# Side-chain replacements in a minibinder against a Francisella protein

The target is the transthyretin/hydroxyisourate hydrolase domain-containing protein of Francisella philomiragia.

Target sequence: MNLISCHILDSTFGKNASEIRVTLRSLNDNEQIFVTNATSDGRIKESFESQENQLFELNIASNDFLKECSNMDFSIIPDIPIKFMTKKQNSHYHFSVVFSPSSYSVISVVSDL

Starting binder sequence: GFLYVELTEGNKREIKRFLESETRAELKVYSPKRDRIYTVFLRREGNIVYIGVDTNKPTRAITVLNDDLEENVKFLAIIVAVVIEEVDRFQ

Structure prediction before any mutation:
Amino acid sequence: MNLISCHILDSTFGKNASEIRVTLRSLNDNEQIFVTNATSDGRIKESFESQENQLFELNIASNDFLKECSNMDFSIIPDIPIKFMTKKQNSHYHFSVVFSPSSYSVISVVSDL
Amino acid sequence: GFLYVELTEGNKREIKRFLESETRAELKVYSPKRDRIYTVFLRREGNIVYIGVDTNKPTRAITVLNDDLEENVKFLAIIVAVVIEEVDRFQ
């Protein structure tokens, strides 16, 4: 049993990306694992199963968020994909994401929690 | 709240100087949660900035800059604060 968590921040307005849509997909078989909306604090926390060395993509719907919640419709970045591989020695995958219409940064912390 | 780490105006001036003319810089950033001052290392290769912290579990971040200096200062200040808060969480 693994945990994935995020903290997603909109640097344009200096605010947590409240209720931003996040999708986790297994790339090995193209299976959607979950779709969820972040909390008001821009955070997610979900459990998921994996095999050793399974490849996943976390997708953050940043452009939809900017259109709907920030009234901005000029981003050249349609979403933020984060590809990662699970390992038996790791049980918690955390991603902090800071984005703007033109750029993003991902800070990852991985542990065996 | 948003972030409990806030870079000082002095920190932001150092970031601006770094972005204007330097490839390496050090910042001292205070975390009120841990009552601790962290040393943050910045290193630039073109439009890519690498960020490190002087802890036992260093977190590294990579950001890509655009050509707007004032937006880059704002963006990098937020990323540094996030890095410090993540380091705090794992202390």

All structures and changes in binding described here are computed predictions, not laboratory measurements.

1. What happens when the binder takes the loop replacements F2L and T55S together? F2 rests against the target's L9, G14, K15 and N16, while T55 has no steady contact. Predicted binding is weaker, so the starting design remains the incumbent. The candidate cannot be placed on the target with confidence. Losing the broad aromatic ring may be responsible, but the two effects cannot be separated.

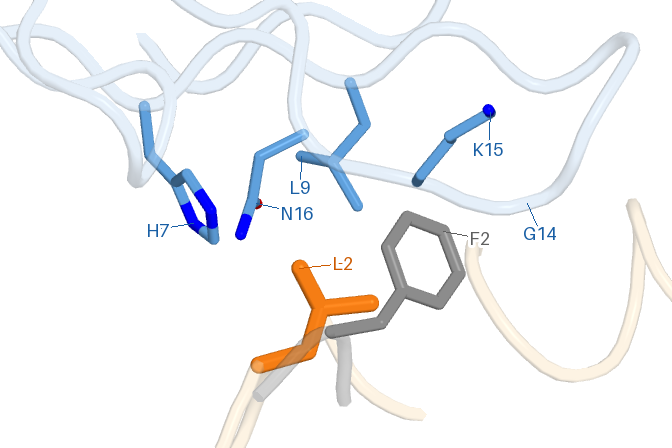
F2L near target H7, L9, G14, K15 and N16, with the old side chain gray, the new one orange and target residues blue. Dashes in these pictures mark polar contacts in a single prediction; the discussion ignores those that don't recur across predictions.

2. In the binder's second helix, I79 lies against target V98 and S105. How does I79V fare? Predicted binding is much stronger, and this candidate becomes the incumbent. Valine keeps both partners. Elsewhere, binder V64 gains packing and a backbone hydrogen bond with target Y104, and binder N66 bonds to target S102, although binder L3 and I78 lose their packing with target L9 and V98, respectively. Removing a methylene group probably lets the binder settle closer to the target's strand.

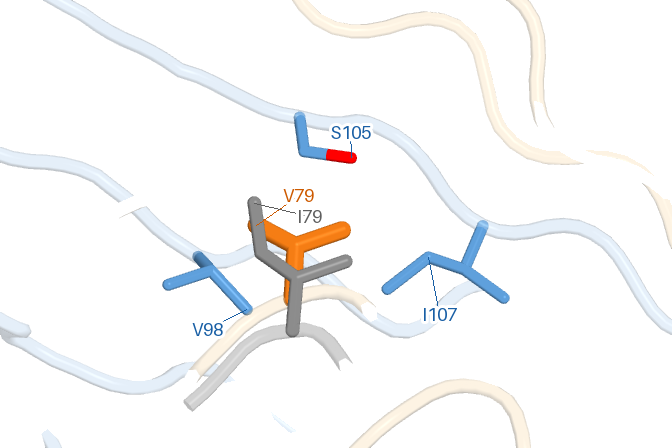
I79V beside target V98, S105 and I107.

3. Binder K57, in a loop, grazes target S111, and R60, in the binder's fourth strand, pairs its backbone with target S108. What follows from K57V with R60P? The candidate is predicted to bind much more weakly and is set aside. V57 brushes target V109, P60 retains a backbone bond to S108, and binder N66 gains a hydrogen bond to target S103. These contacts do not explain the drop. Proline, which lacks an amide hydrogen and fits strands poorly, is a suspect, though it is not tested alone.

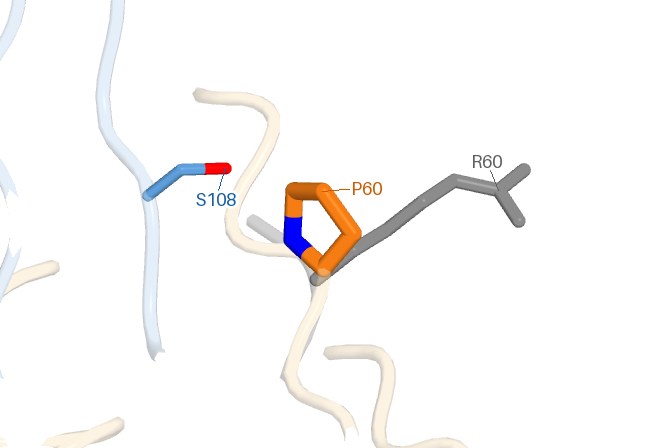
R60P with target S108.

4. Does R89L help or hurt, given that this arginine in the binder's second helix sits near the like charge of target R43? Predicted binding becomes much weaker, and the incumbent stays. L89 finds no steady partner. Binder F90 gains contact with target H92, but binder V64 loses its packing on target Y104, and binder N66 its backbone bond to target S103. Any relief of repulsion seems outweighed, perhaps because a long polar side chain suits this spot better than a hydrophobic one.

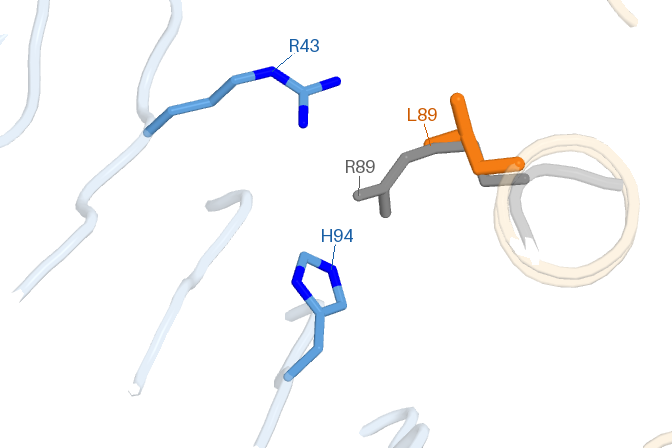
R89L near target R43 and H94.

5. E86, on the same binder helix, hydrogen-bonds to target H94 and S96 and packs against the serine. What does E86D do? It weakens predicted binding and is dropped. D86 still bonds to S96 but no longer to H94, while binder V79 and F90 pick up target I107 and H92, respectively. Since the charge is unchanged, the shorter reach is the likely cost.

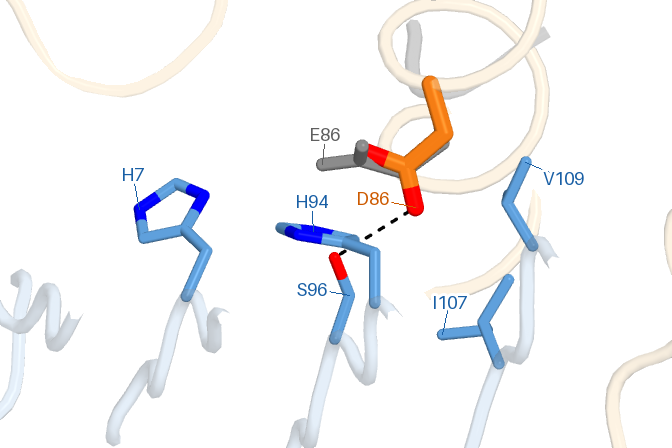
E86D among target H7, H94, S96, I107 and V109.

6. What comes of G1N at the binder's first residue, which only skims target N16? Binding is predicted to be weaker, so glycine stays. Asparagine makes no lasting contact, and the contacts offer little explanation. The chain end may benefit from glycine's small size or flexibility.

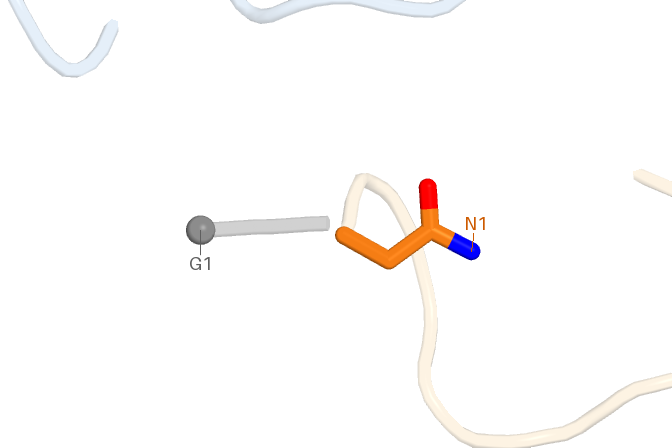
G1N, with the old binder laid onto the new pose and no target residue close enough to draw.

7. A61, in the binder's fourth strand, presses its methyl group against target I107. How does A61V compare? Its predicted binding is weaker than the incumbent's, and alanine is retained. V61 still meets I107, but farther along, binder V64 stops packing against target Y104 and binder N66 loses its backbone bond to target S103. The added bulk plausibly nudges the paired strands apart.

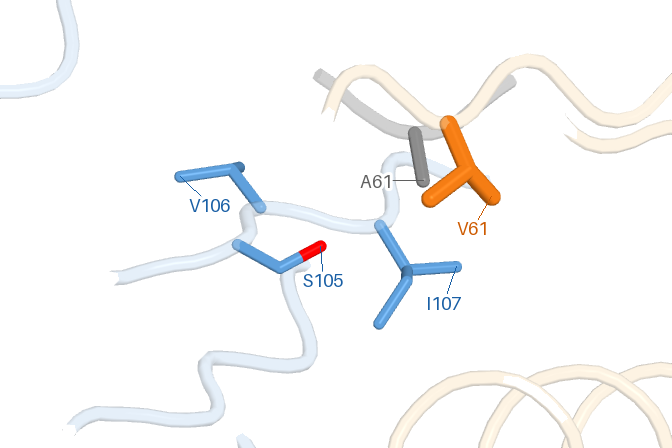
A61V beside target S105, V106 and I107.

8. On that same binder strand, V64 both packs against target Y104 and pairs with its backbone. What is the effect of V64I? Predicted binding is much weaker, leaving the incumbent in place. No reliable bound arrangement emerges, so the new contacts are unknown. One possibility is that the larger side chain crowds Y104 and disturbs the backbone pairing.

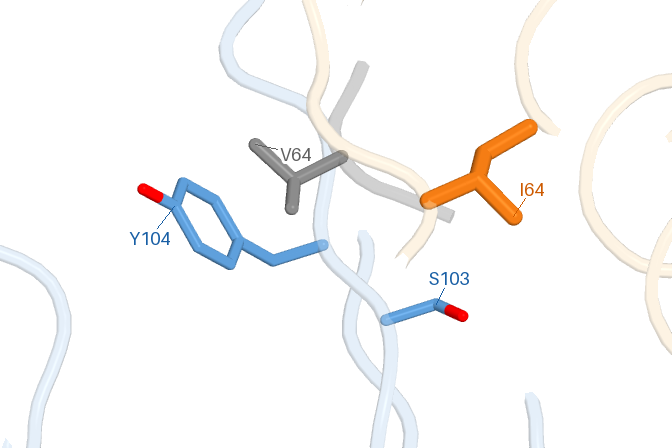
V64I near target S103 and Y104, with the variant laid onto the earlier design's pose.

9. I78, in the binder's second helix, leans on target S11. What does I78V bring? Predicted binding is about the same, and the incumbent is kept. V78 makes only glancing contact with target S11 and V98, which suggests that close packing from this position contributes little.

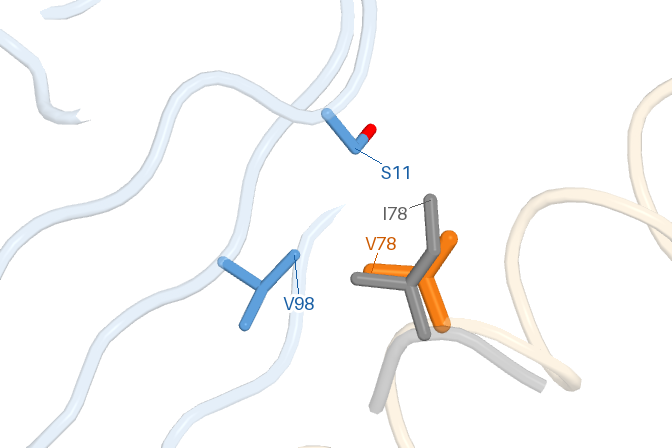
I78V with target S11 and V98.

10. How does the binder respond to V79N, at the helix position that rests on target V98 and S105? It is predicted to bind much more weakly, and valine stays. The candidate has no dependable placement on the target. Asparagine is close to valine in size, so the likely trouble is burying a polar amide against the hydrophobic V98.

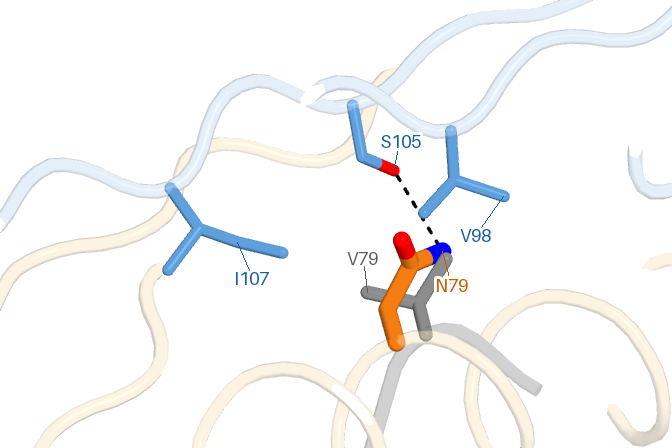
V79N beside target V98, S105 and I107.

11. What if the binder's helix takes R89Q, putting a neutral polar side chain where arginine lies near target R43? Weaker binding is predicted, so R89 remains. Glutamine has no steady contact, and the contacts leave the result unexplained. The loss is milder than with leucine, hinting that polarity helps here and that arginine's length or charge adds something more.

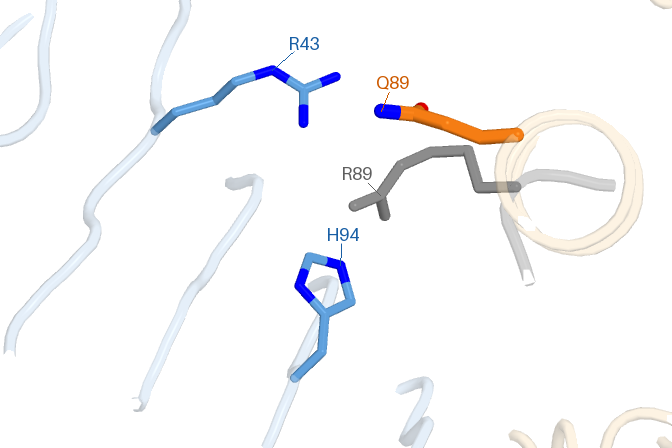
R89Q near target R43 and H94.

12. Binder V79 offers a compact hydrocarbon surface to target V98 and S105. Where does V79R lead? Predicted binding turns out much weaker, and the incumbent stands. The modelled complex is too uncertain to read contacts from. A long, charged side chain probably cannot fit where even isoleucine seems too large and asparagine too polar.

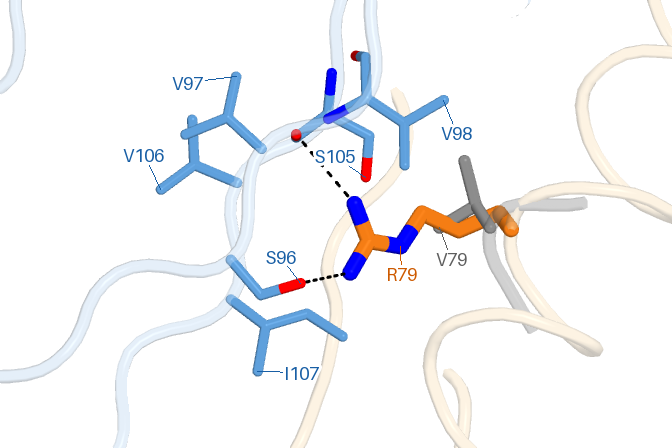
V79R among target S96, V97, V98, S105, V106 and I107.

13. From the binder's second helix, F75 contacts target S11, V98, F99, S100, S103 and Y104. What results from F75A? The candidate has much weaker predicted binding and is discarded. Alanine merely grazes S11. Binder V64 loses its bond and packing with Y104, and binder N66 its packing with target S102, while the binder's first residues gain contacts with target L9 and N16. The ring appears to anchor this end of the interface, and the binder may shift without it.

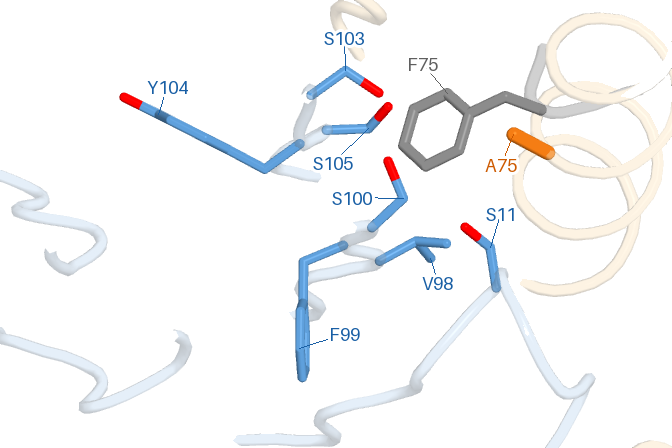
F75A with target S11, V98, F99, S100, S103, Y104 and S105.

14. In the incumbent, loop residue F2 only brushes target G14, whereas helix residue E86 bonds to target H94 and S96. How do F2H and E86S fare together? Predicted binding is much weaker, and neither is carried forward. H2 has no steady partner, and S86 bonds only to S96. Binder G1 gains a backbone bond with G14 and binder F90 meets target H92, but binder V82 leaves target I107. Serine's short reach fits the aspartate result, although either replacement could contribute.

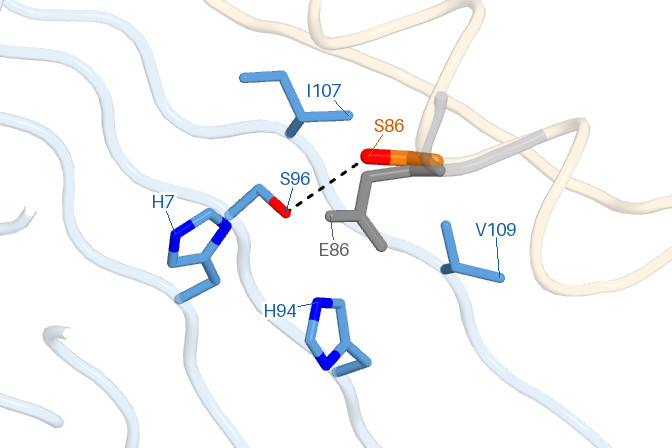
E86S among target H7, H94, S96, I107 and V109.

15. What does F75H do to the binder, given that the phenyl ring sits among target S11, V98, F99, S100, S103 and Y104? It makes predicted binding weaker, so phenylalanine stays. Histidine keeps much of the packing and hydrogen-bonds to target S11 and S105, and binder K74 gains a bond to the backbone of target T12. However, binder V64 loses its packing with Y104, and binder N66 loses contacts with target S102 and S103. A ring seems to preserve part of what alanine gives up, but new polar bonds apparently cannot replace the larger hydrophobic face.

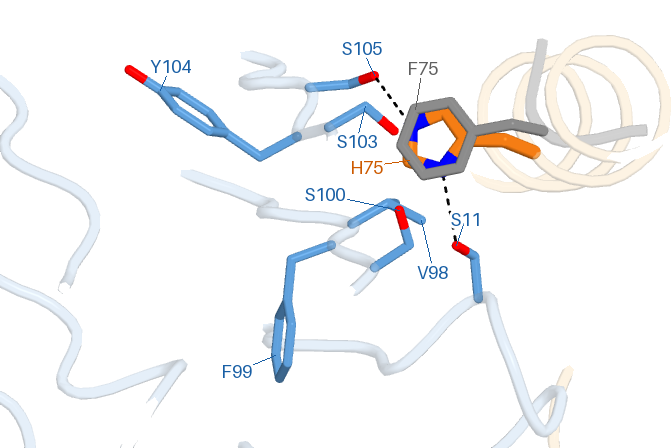
F75H with target S11, V98, F99, S100, S103, Y104 and S105.

16. Binder F2 makes just a light contact with target G14 from its loop. What happens with F2A alone? Binding is predicted to be much weaker, and the incumbent holds. Alanine skims target L9, G14 and N16, and binder N66 gains a hydrogen bond to target S103. The contacts do not account for so large a loss. The ring might help shape the binder's own loop, which would fit the weaker predictions for every candidate lacking it.

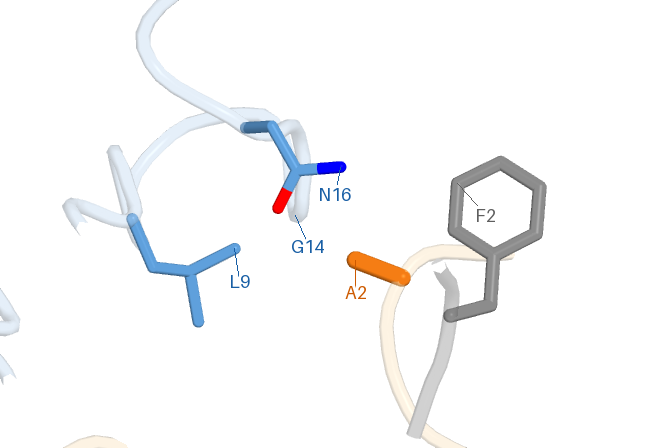
F2A near target L9, G14 and N16.

17. E86N puts an amide in place of the binder glutamate that bridges target H94 and S96. How does it compare? Much weaker binding is predicted, and glutamate is kept. N86 loses the hydrogen bonds and hardly reaches S96. Since the similarly sized aspartate costs less, both length and negative charge probably matter.

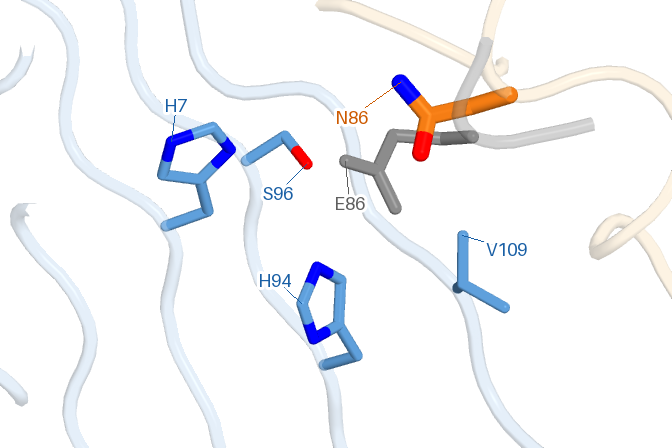
E86N among target H7, H94, S96 and V109.

18. T59, in the binder's fourth strand, lightly touches target I107, S108 and V109. Binder loop residue N66 packs and hydrogen-bonds with target S102 and has a backbone bond to target S103. What do T59I and N66G do together? Predicted binding is much stronger, making this candidate the incumbent. I59 packs against I107 and V109, while G66 pairs backbone to backbone with S102 and keeps the bond to S103. Isoleucine may cover the hydrophobic patch better, and glycine may let the backbone pairing extend, but neither can be credited separately.

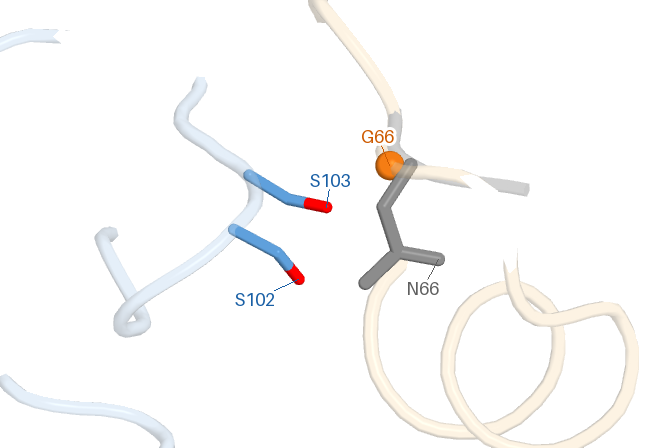
N66G beside target S102 and S103.

19. In this incumbent, loop residue K57 has no steady contact with the target. What does K57V do by itself? Predicted binding is stronger, and the replacement is kept. Both V57 and its binder neighbour P58 now rest on target V109, probably extending the hydrophobic cover beside binder I59. This points toward R60P as the problem in candidate 3, although the surrounding sequence differs.

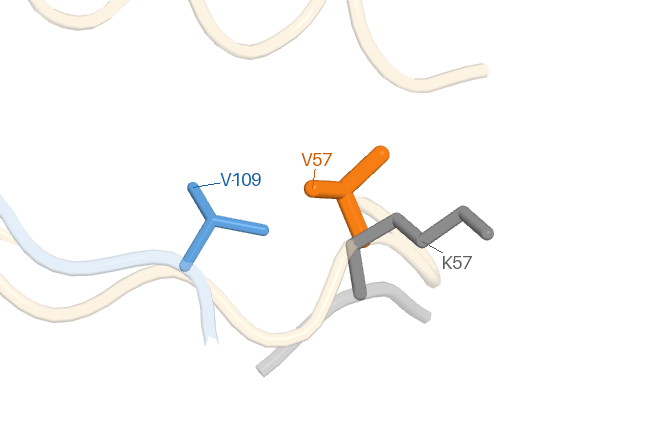
K57V with target V109.

The highest-ranked design is candidate 19, which carries K57V, T59I, N66G and I79V. Its interface is modelled with confidence, and its predicted binding is much stronger than that of the starting design.

Final binder sequence: GFLYVELTEGNKREIKRFLESETRAELKVYSPKRDRIYTVFLRREGNIVYIGVDTNVPIRAITVLGDDLEENVKFLAIVVAVVIEEVDRFQ

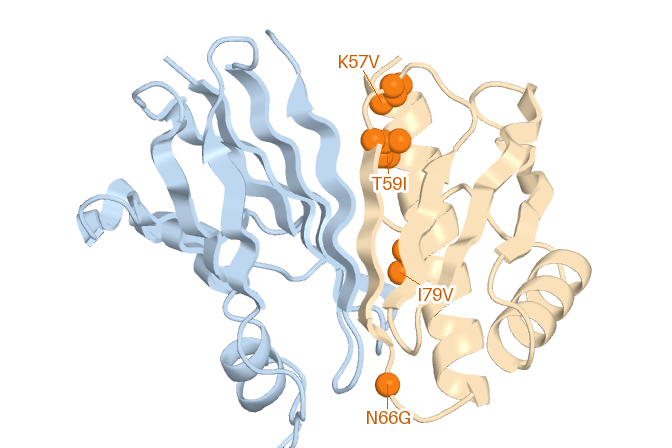
The whole final complex, with the target pale blue, the binder pale orange and side chains that differ from the start shown as orange spheres.

Against this target, the predictions favor a binder strand that pairs with the target's backbone, with binder R60, I62, V64 and G66 bonding to target S108, V106, Y104 and S102, respectively. Alanine at binder position 61 and valine at 64 are preferred to their larger substitutes. Hydrophobic side chains at binder positions 57 and 59 cover the patch formed by target I107 and V109, though I59 and G66 are supported only as a pair.

On the binder's second helix, the predictions favor a large hydrophobic ring at 75, a compact valine at 79 against target V98 and S105, and a glutamate at 86 long enough to reach target H94 and S96. Binder position 78 accepts isoleucine or valine. Binder V82, V83 and F90 add packing but are not varied, while binder F2 and R89 are favored for reasons their contacts do not reveal.

The changes to avoid in the binder, going by these predictions, are extra bulk at 61, 64 or 79, polar side chains at 75 or 79, a shorter side chain at 86, loss of G1, F2, F75 or R89, and probably proline within the pairing strand.